# Mutating a nanobody against UPF0102 protein D0544_09950

The target was UPF0102 protein D0544_09950, from Pseudomonadota. Its site comprised a helix, the following loop, neighboring strand residues and the chain's C-terminus.

Target sequence: MRWILKQKFNRGQLAENQALSFLQRQGLHLLTRNYAWRGGELDLVMETEGTIVFVEVRQRTSACYGTAQESLSSHKRQRLIQCAQHYLQTQQLCHKPCRFDVLAANGKPRSGQFDFDWIQNAITL

Starting nanobody: EVQLVESGGGLVQPGGSLRLSCAASGRTSSIYSVGWFRQAPGQEREFVALIRLSDGIIDYSDSAKGRFTISRDNAKNTVYLQMNSLKPEDTGVYFCAARQGPFSAMDYWGQGTQVTVSS

Structure prediction before any mutation:
Amino acid sequence: MRWILKQKFNRGQLAENQALSFLQRQGLHLLTRNYAWRGGELDLVMETEGTIVFVEVRQRTSACYGTAQESLSSHKRQRLIQCAQHYLQTQQLCHKPCRFDVLAANGKPRSGQFDFDWIQNAITL
Amino acid sequence: EVQLVESGGGLVQPGGSLRLSCAASGRTSSIYSVGWFRQAPGQEREFVALIRLSDGIIDYSDSAKGRFTISRDNAKNTVYLQMNSLKPEDTGVYFCAARQGPFSAMDYWGQGTQVTVSS
């Protein structure tokens, strides 16, 4: 049985696509997106000047100005770290410096466009 | 702090072998991974090999695969690079480097040891 339902418009996918375009205009190159391993997921994996940049894209509602650190549990952080390590091993990039950035999508996307706050090194060990 | 001291460099003919050693001292229990890098005159430093100490995962550059072997002796806090079938293009200063986290830059570097491959 083929499913007949069209895939719903995904606001997270819209924000992620615009985040990718934003980062590419900043000179970053895409390596992969939506990489998943053992319950962890990497939204965007980018590269700039020999550094691997793992980017989490988050939508913010108008009522909440939280930090990326406050939204990550220790279990979610550990799965993110393990997923990133697996990616680096599989791609033979374990020798590269890495960082974790957050790209916060701000505002209501009535026009379908997001503004981004780019928080470099938002997740540290 | 961590200190790294390389040894084993020297002059060798093409096709020869050398074994480099990287002896670590200081807070060695906090080292996450150790790597070898090399730099030829007028060129940027390039990756050669890396070993991750937590699980023994090894990574080689394309130029090192099949000729070089990275290994460790945890009792001596020493990492080795066995270099076989050496070519003139392997000439350069070889640096040992260490980092203390899975994602940090290599923050600890040795002074380097010269490897010269010439007939």

Residues are numbered sequentially along each chain, without an antibody numbering scheme. All structures and outcomes here are a model's predictions, plausible but untested by experiment.

## Round 1: I57N, R99N and F103L

In the starting nanobody, I57 in CDR2 rested against target Q89, while R99 in CDR3 hydrogen-bonded to the backbone of target C94 and K96. F103, also in CDR3, nestled among target I81, A84, Q85, L88, C98, F100 and L125, forming a backbone-to-backbone hydrogen bond with C98.

The triple mutant was predicted to bind more weakly and was dropped. It had no reliable pose, and no single mutation could be blamed.

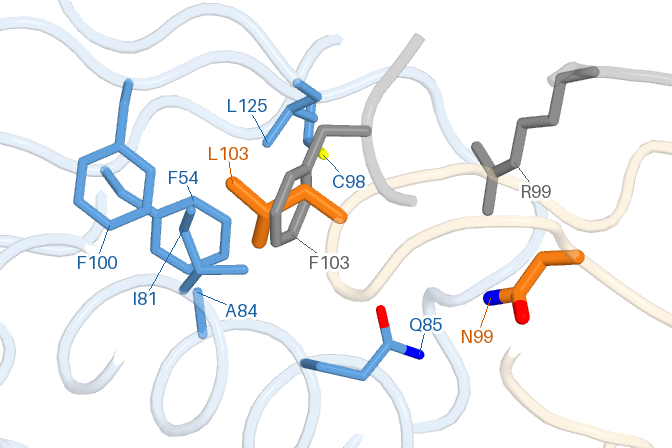
F103L and R99N near target I81, C98 and F100, with old side chains gray, new ones orange and target residues blue. In every panel, a dashed line is a polar contact in that particular model; some don't hold up in repeat predictions, and the text doesn't count them.

## Round 2: F103I

This mutation put isoleucine where the nanobody's F103 had filled that largely hydrophobic pocket.

Predicted binding was weaker, and the starting design stayed. The variant could not be placed confidently. Isoleucine is hydrophobic too, but probably cannot fill the space as a broad aromatic ring does.

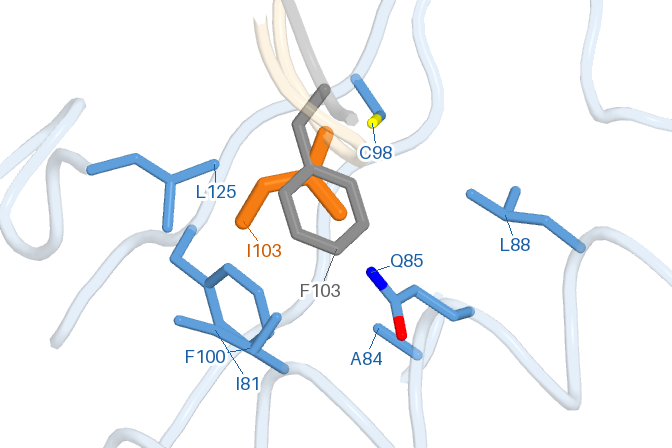
F103I among target I81, A84, L88 and F100.

## Round 3: R99Y

Tyrosine replaced the nanobody's R99, which had bonded to the target loop's backbone at C94 and K96.

The variant was predicted to bind more weakly and was set aside. Its pose was uncertain, but exposed backbone carbonyls plausibly suit a flexible, positively charged donor better than a rigid ring.

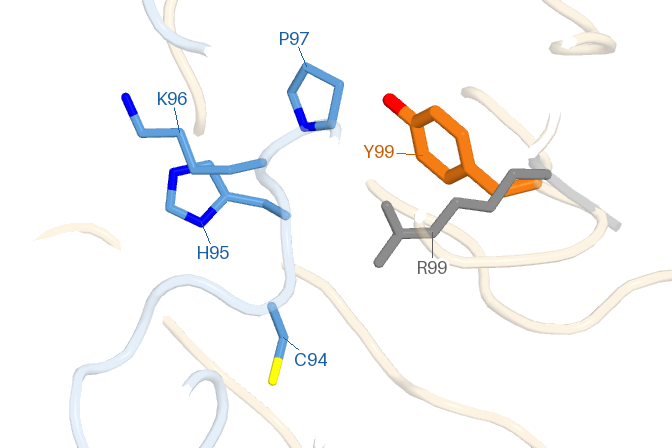
R99Y laid onto the earlier pose, beside target C94 through P97.

## Round 4: Y32H

The nanobody's Y32, in CDR1, hydrogen-bonded to target Q85 before becoming histidine.

Predicted binding hardly changed, so the starting design remained the running best. H32 found no consistent partner, and nanobody L50 lost contact with target C94. The tyrosine's bond apparently contributed little.

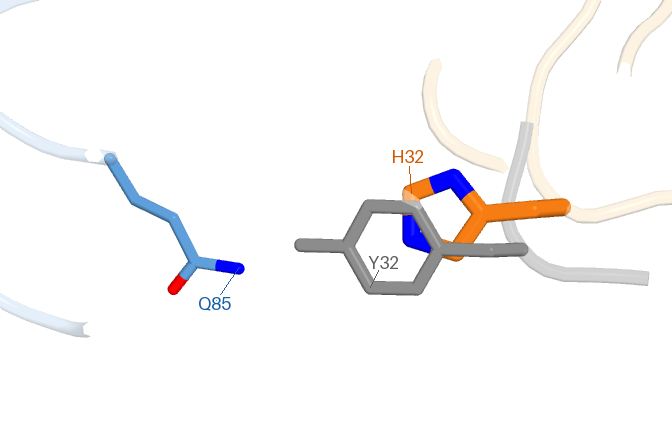
Y32H beside target Q85.

## Round 5: R52N and R99K

Two nanobody arginines changed: R52 in CDR2, which only grazed target Q85, and R99, the partner of the target loop's backbone.

This pair was predicted to bind far more tightly and became the running best. N52 made no lasting contact, and K99 kept the bond to target C94 but not K96, so the contacts did not explain the gain. Lysine preserved a flexible, positive donor, but neither mutation was tested alone.

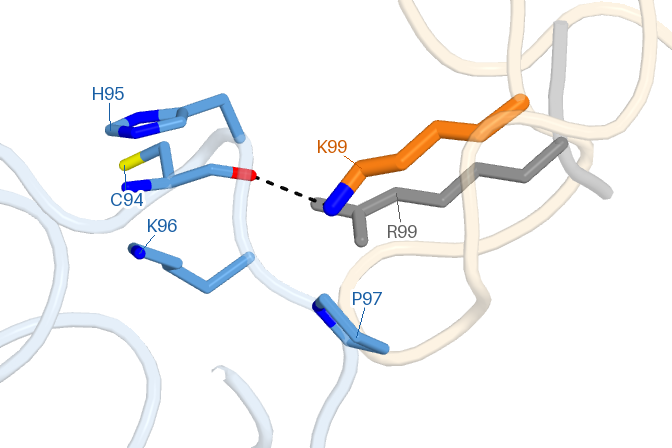
R99K beside target C94, H95, K96 and P97.

## Round 6: D59V, F103V and S104W

In the running best, D59 in CDR2 lightly touched target Q89, Q92, L93 and C94. Nanobody F103 occupied the pocket, and its neighbor S104 skimmed target K96 and P97.

Far weaker binding was predicted, and the mutations were discarded. No dependable pose emerged. Valine probably underfilled the pocket, though the other mutations may also have hurt.

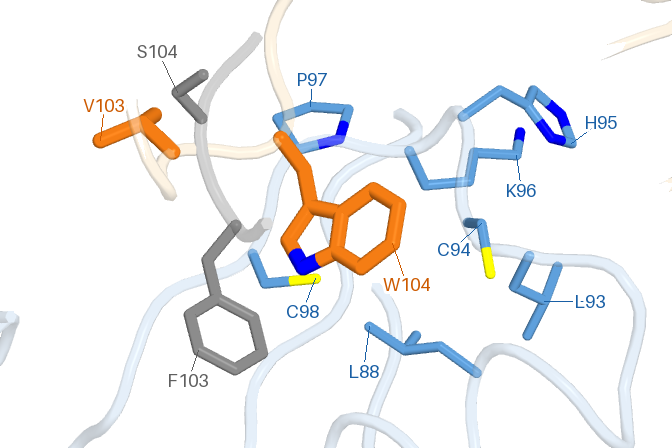
F103V and S104W laid onto the earlier pose, near target L88, K96, P97 and C98.

## Round 7: D59N, P102Y and S104D

The nanobody's D59 and S104 had only glancing contacts around the target loop, while P102 in CDR3 leaned on Q85 in the target helix.

The variant was predicted to bind about as tightly as the running best and was not kept. N59 met target C94, and Y102 lay against target Q85 and L88, hydrogen-bonding to Q85's backbone. Nanobody D104 stayed peripheral, A105 gained contact with target P97, and Y32 lost its bond to target Q85. New contacts alone evidently did not guarantee improvement.

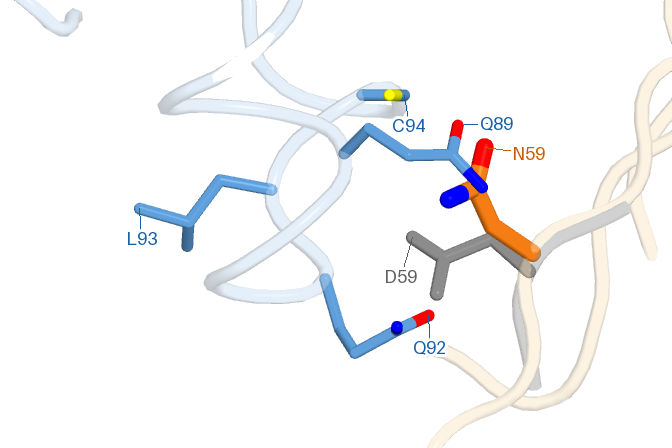
D59N near target Q89, Q92, L93 and C94.

## Round 8: I57F, P102T and A105V

Nanobody I57 and P102 sat against the target helix at Q89 and Q85, respectively, while A105 in CDR3 brushed target P97.

With binding predicted to weaken, the running best stood. F57 touched target Q89 and C94, T102 touched target A84 and bonded to Q85, and V105 pressed on target P97. The pose shifted, however. Despite further new hydrogen bonds, nanobody F103 lost target Q85 and L88, and framework F37 lost target H95. Disturbed packing may have outweighed the gains.

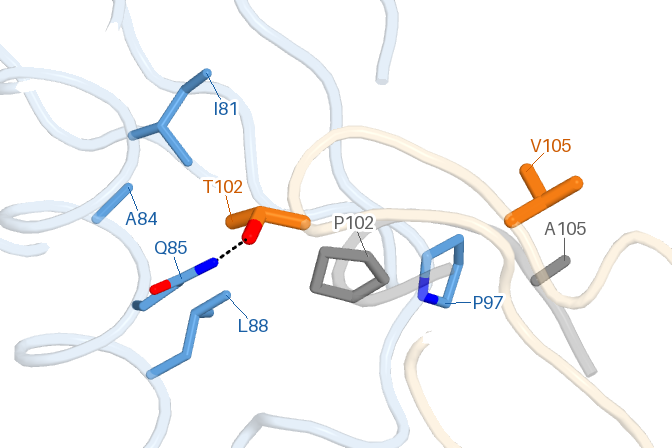
P102T and A105V with target A84, Q85, L88 and P97.

## Round 9: I58T

Threonine replaced the nanobody's I58, a CDR2 residue with no persistent target contact.

Predicted binding was essentially unchanged, and the mutation was not adopted. T58 likewise found no partner, which probably explained the indifference, although nanobody I57 lost its packing against target Q89.

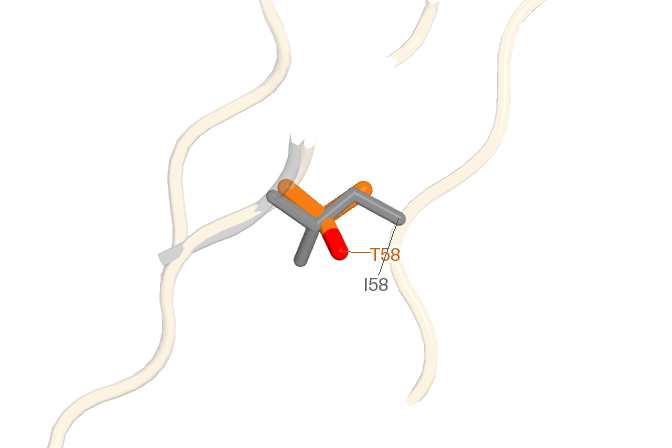
I58T, with no target residue near enough to draw.

## Round 10: I58T, D59N and P102Y

Three earlier mutations were combined. Beforehand, nanobody I58 had no stable contact, D59 grazed target Q89 and the adjoining loop, and P102 rested on target Q85.

The combination was predicted to bind more tightly and became the running best. T58's backbone hydrogen-bonded to target Q89, while N59 packed against target Q92 and C94 and bonded to C94's backbone. Y102 repeated its round 7 contacts with the helix.

Elsewhere, the backbone of nanobody Y60 bonded to target Q92, and A105 met target P97. Nanobody Y32 lost its bond to target Q85, and L50 and I57 loosened from target H95 and Q89. CDR2 may have settled differently against the target. Since these mutations had brought no gain in rounds 7 and 9, they may have cooperated, although S104D could have masked a benefit in round 7.

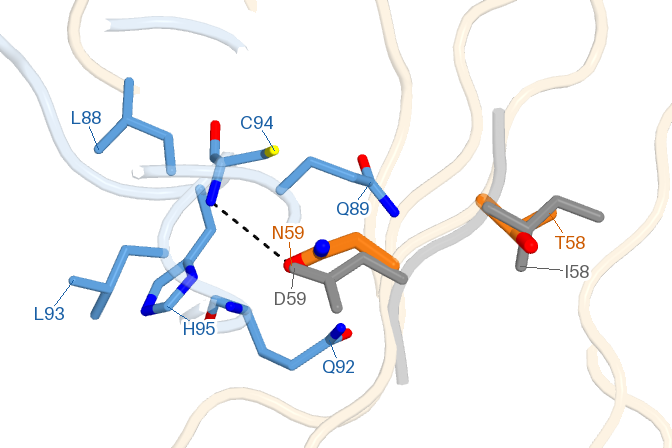
D59N and I58T beside target Q89, Q92, L93 and C94.

## Round 11: F103L

Leucine replaced the nanobody's F103, which still filled the pocket between the target's helix and strand.

The mutant was predicted to bind far more weakly and was rejected. It lacked a trustworthy pose. As with isoleucine, hydrophobicity without the ring's size and shape seemed insufficient.

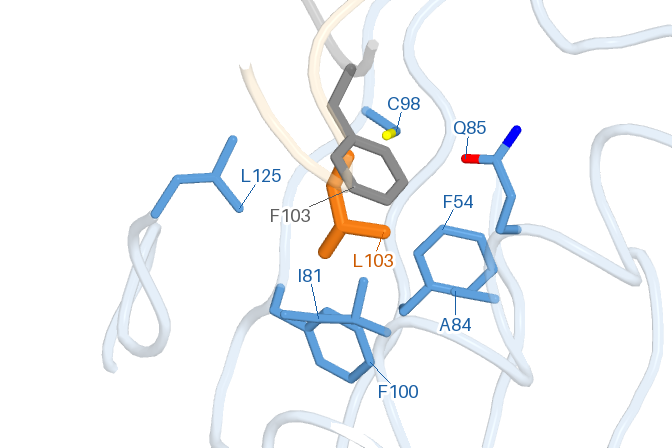
F103L among target F54, I81, C98, F100 and L125.

## Round 12: S104R

The nanobody's S104, just within reach of target K96 and P97, became arginine.

Predicted binding stayed about level, and serine was retained. R104 was similarly marginal, and nanobody Y60 lost its bond to target Q92. This position probably lay too near the edge for charge to matter much.

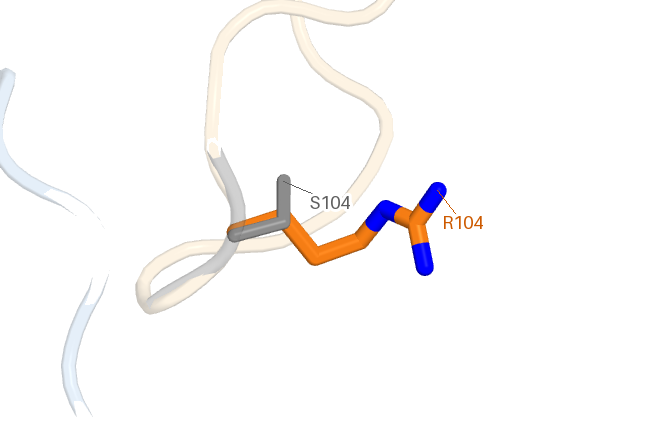
S104R, with no target residue close enough to show.

## Round 13: K99F

Phenylalanine replaced the nanobody's K99, which had hydrogen-bonded to the backbone of target C94.

The prediction was for much weaker binding, so lysine stayed. No convincing pose was found. Phenylalanine's side chain cannot donate that bond, and together with R99Y this suggested that aromatic rings suit the position poorly.

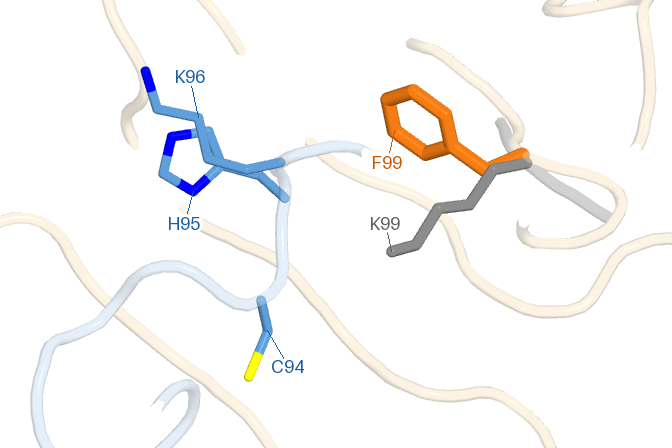
K99F laid onto the earlier pose, beside target C94, H95 and K96.

## Round 14: L50M, F103L and S104T

Nanobody L50, in CDR2, lay against target C94, while F103 held the pocket and S104 skirted the target loop.

This variant was predicted to bind far more weakly and was abandoned. Its placement was unresolved. F103L alone had caused a large loss, so it was probably sufficient here, leaving the other mutations' effects unknown.

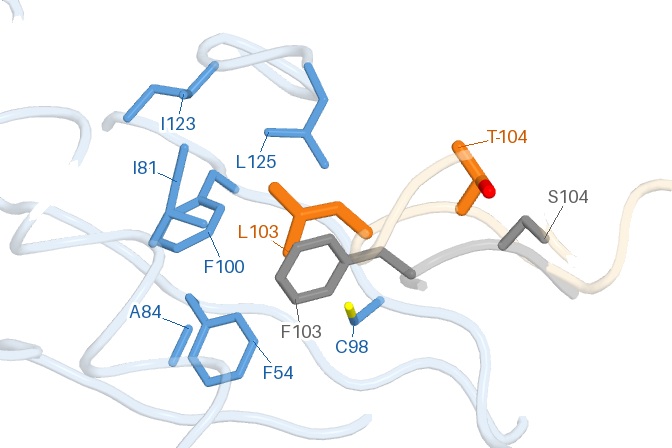
F103L and S104T near target I81, C98, F100 and L125.

## Round 15: I57L

The nanobody's I57, by now only brushing target Q89, became its isomer leucine.

Tighter binding was predicted, making this the running best. L57 packed against target Q89, nanobody L50 regained target H95, and N59 added a bond to the backbone of target L93. Moving the side chain's branch outward probably let CDR2 fit more snugly.

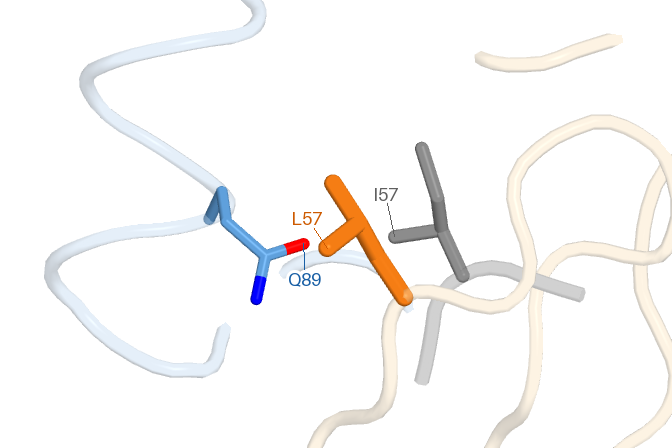
I57L beside target Q89.

## What this target wants from a binder

The overall best design carried R52N, I57L, I58T, D59N, R99K and P102Y. It was predicted to bind far more tightly than the start, with a confidently modelled interface.

Final nanobody: EVQLVESGGGLVQPGGSLRLSCAASGRTSSIYSVGWFRQAPGQEREFVALINLSDGLTNYSDSAKGRFTISRDNAKNTVYLQMNSLKPEDTGVYFCAAKQGYFSAMDYWGQGTQVTVSS

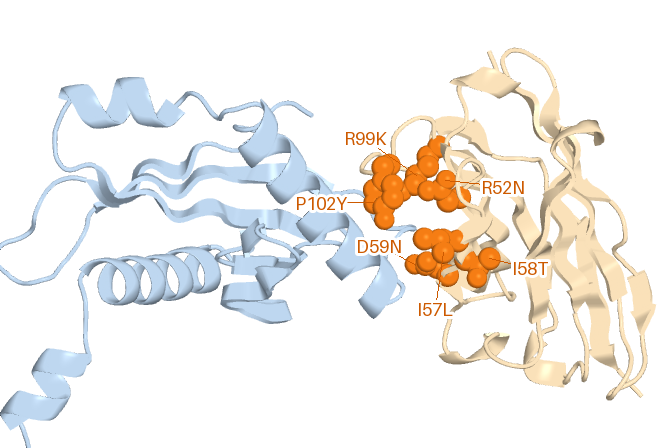
The final complex, with the target pale blue, the nanobody pale orange and mutated side chains as orange spheres.

In CDR3, the predictions favored phenylalanine at 103 for the hydrophobic pocket and a flexible, positive donor at 99 for the backbone of target C94, best as lysine alongside N52. They favored leucine at 57 against target Q89 and, as a set, T58, N59 and Y102, which supplied hydrogen bonds and packing along the target's helix and loop. Nonpolar nanobody residues completed the interface: F37, F47, L50 and M106 around target H95, and A105 against target P97.

The predictions argued against smaller aliphatic side chains at 103, aromatic rings at 99, and peripheral contacts gained at the expense of F103's packing.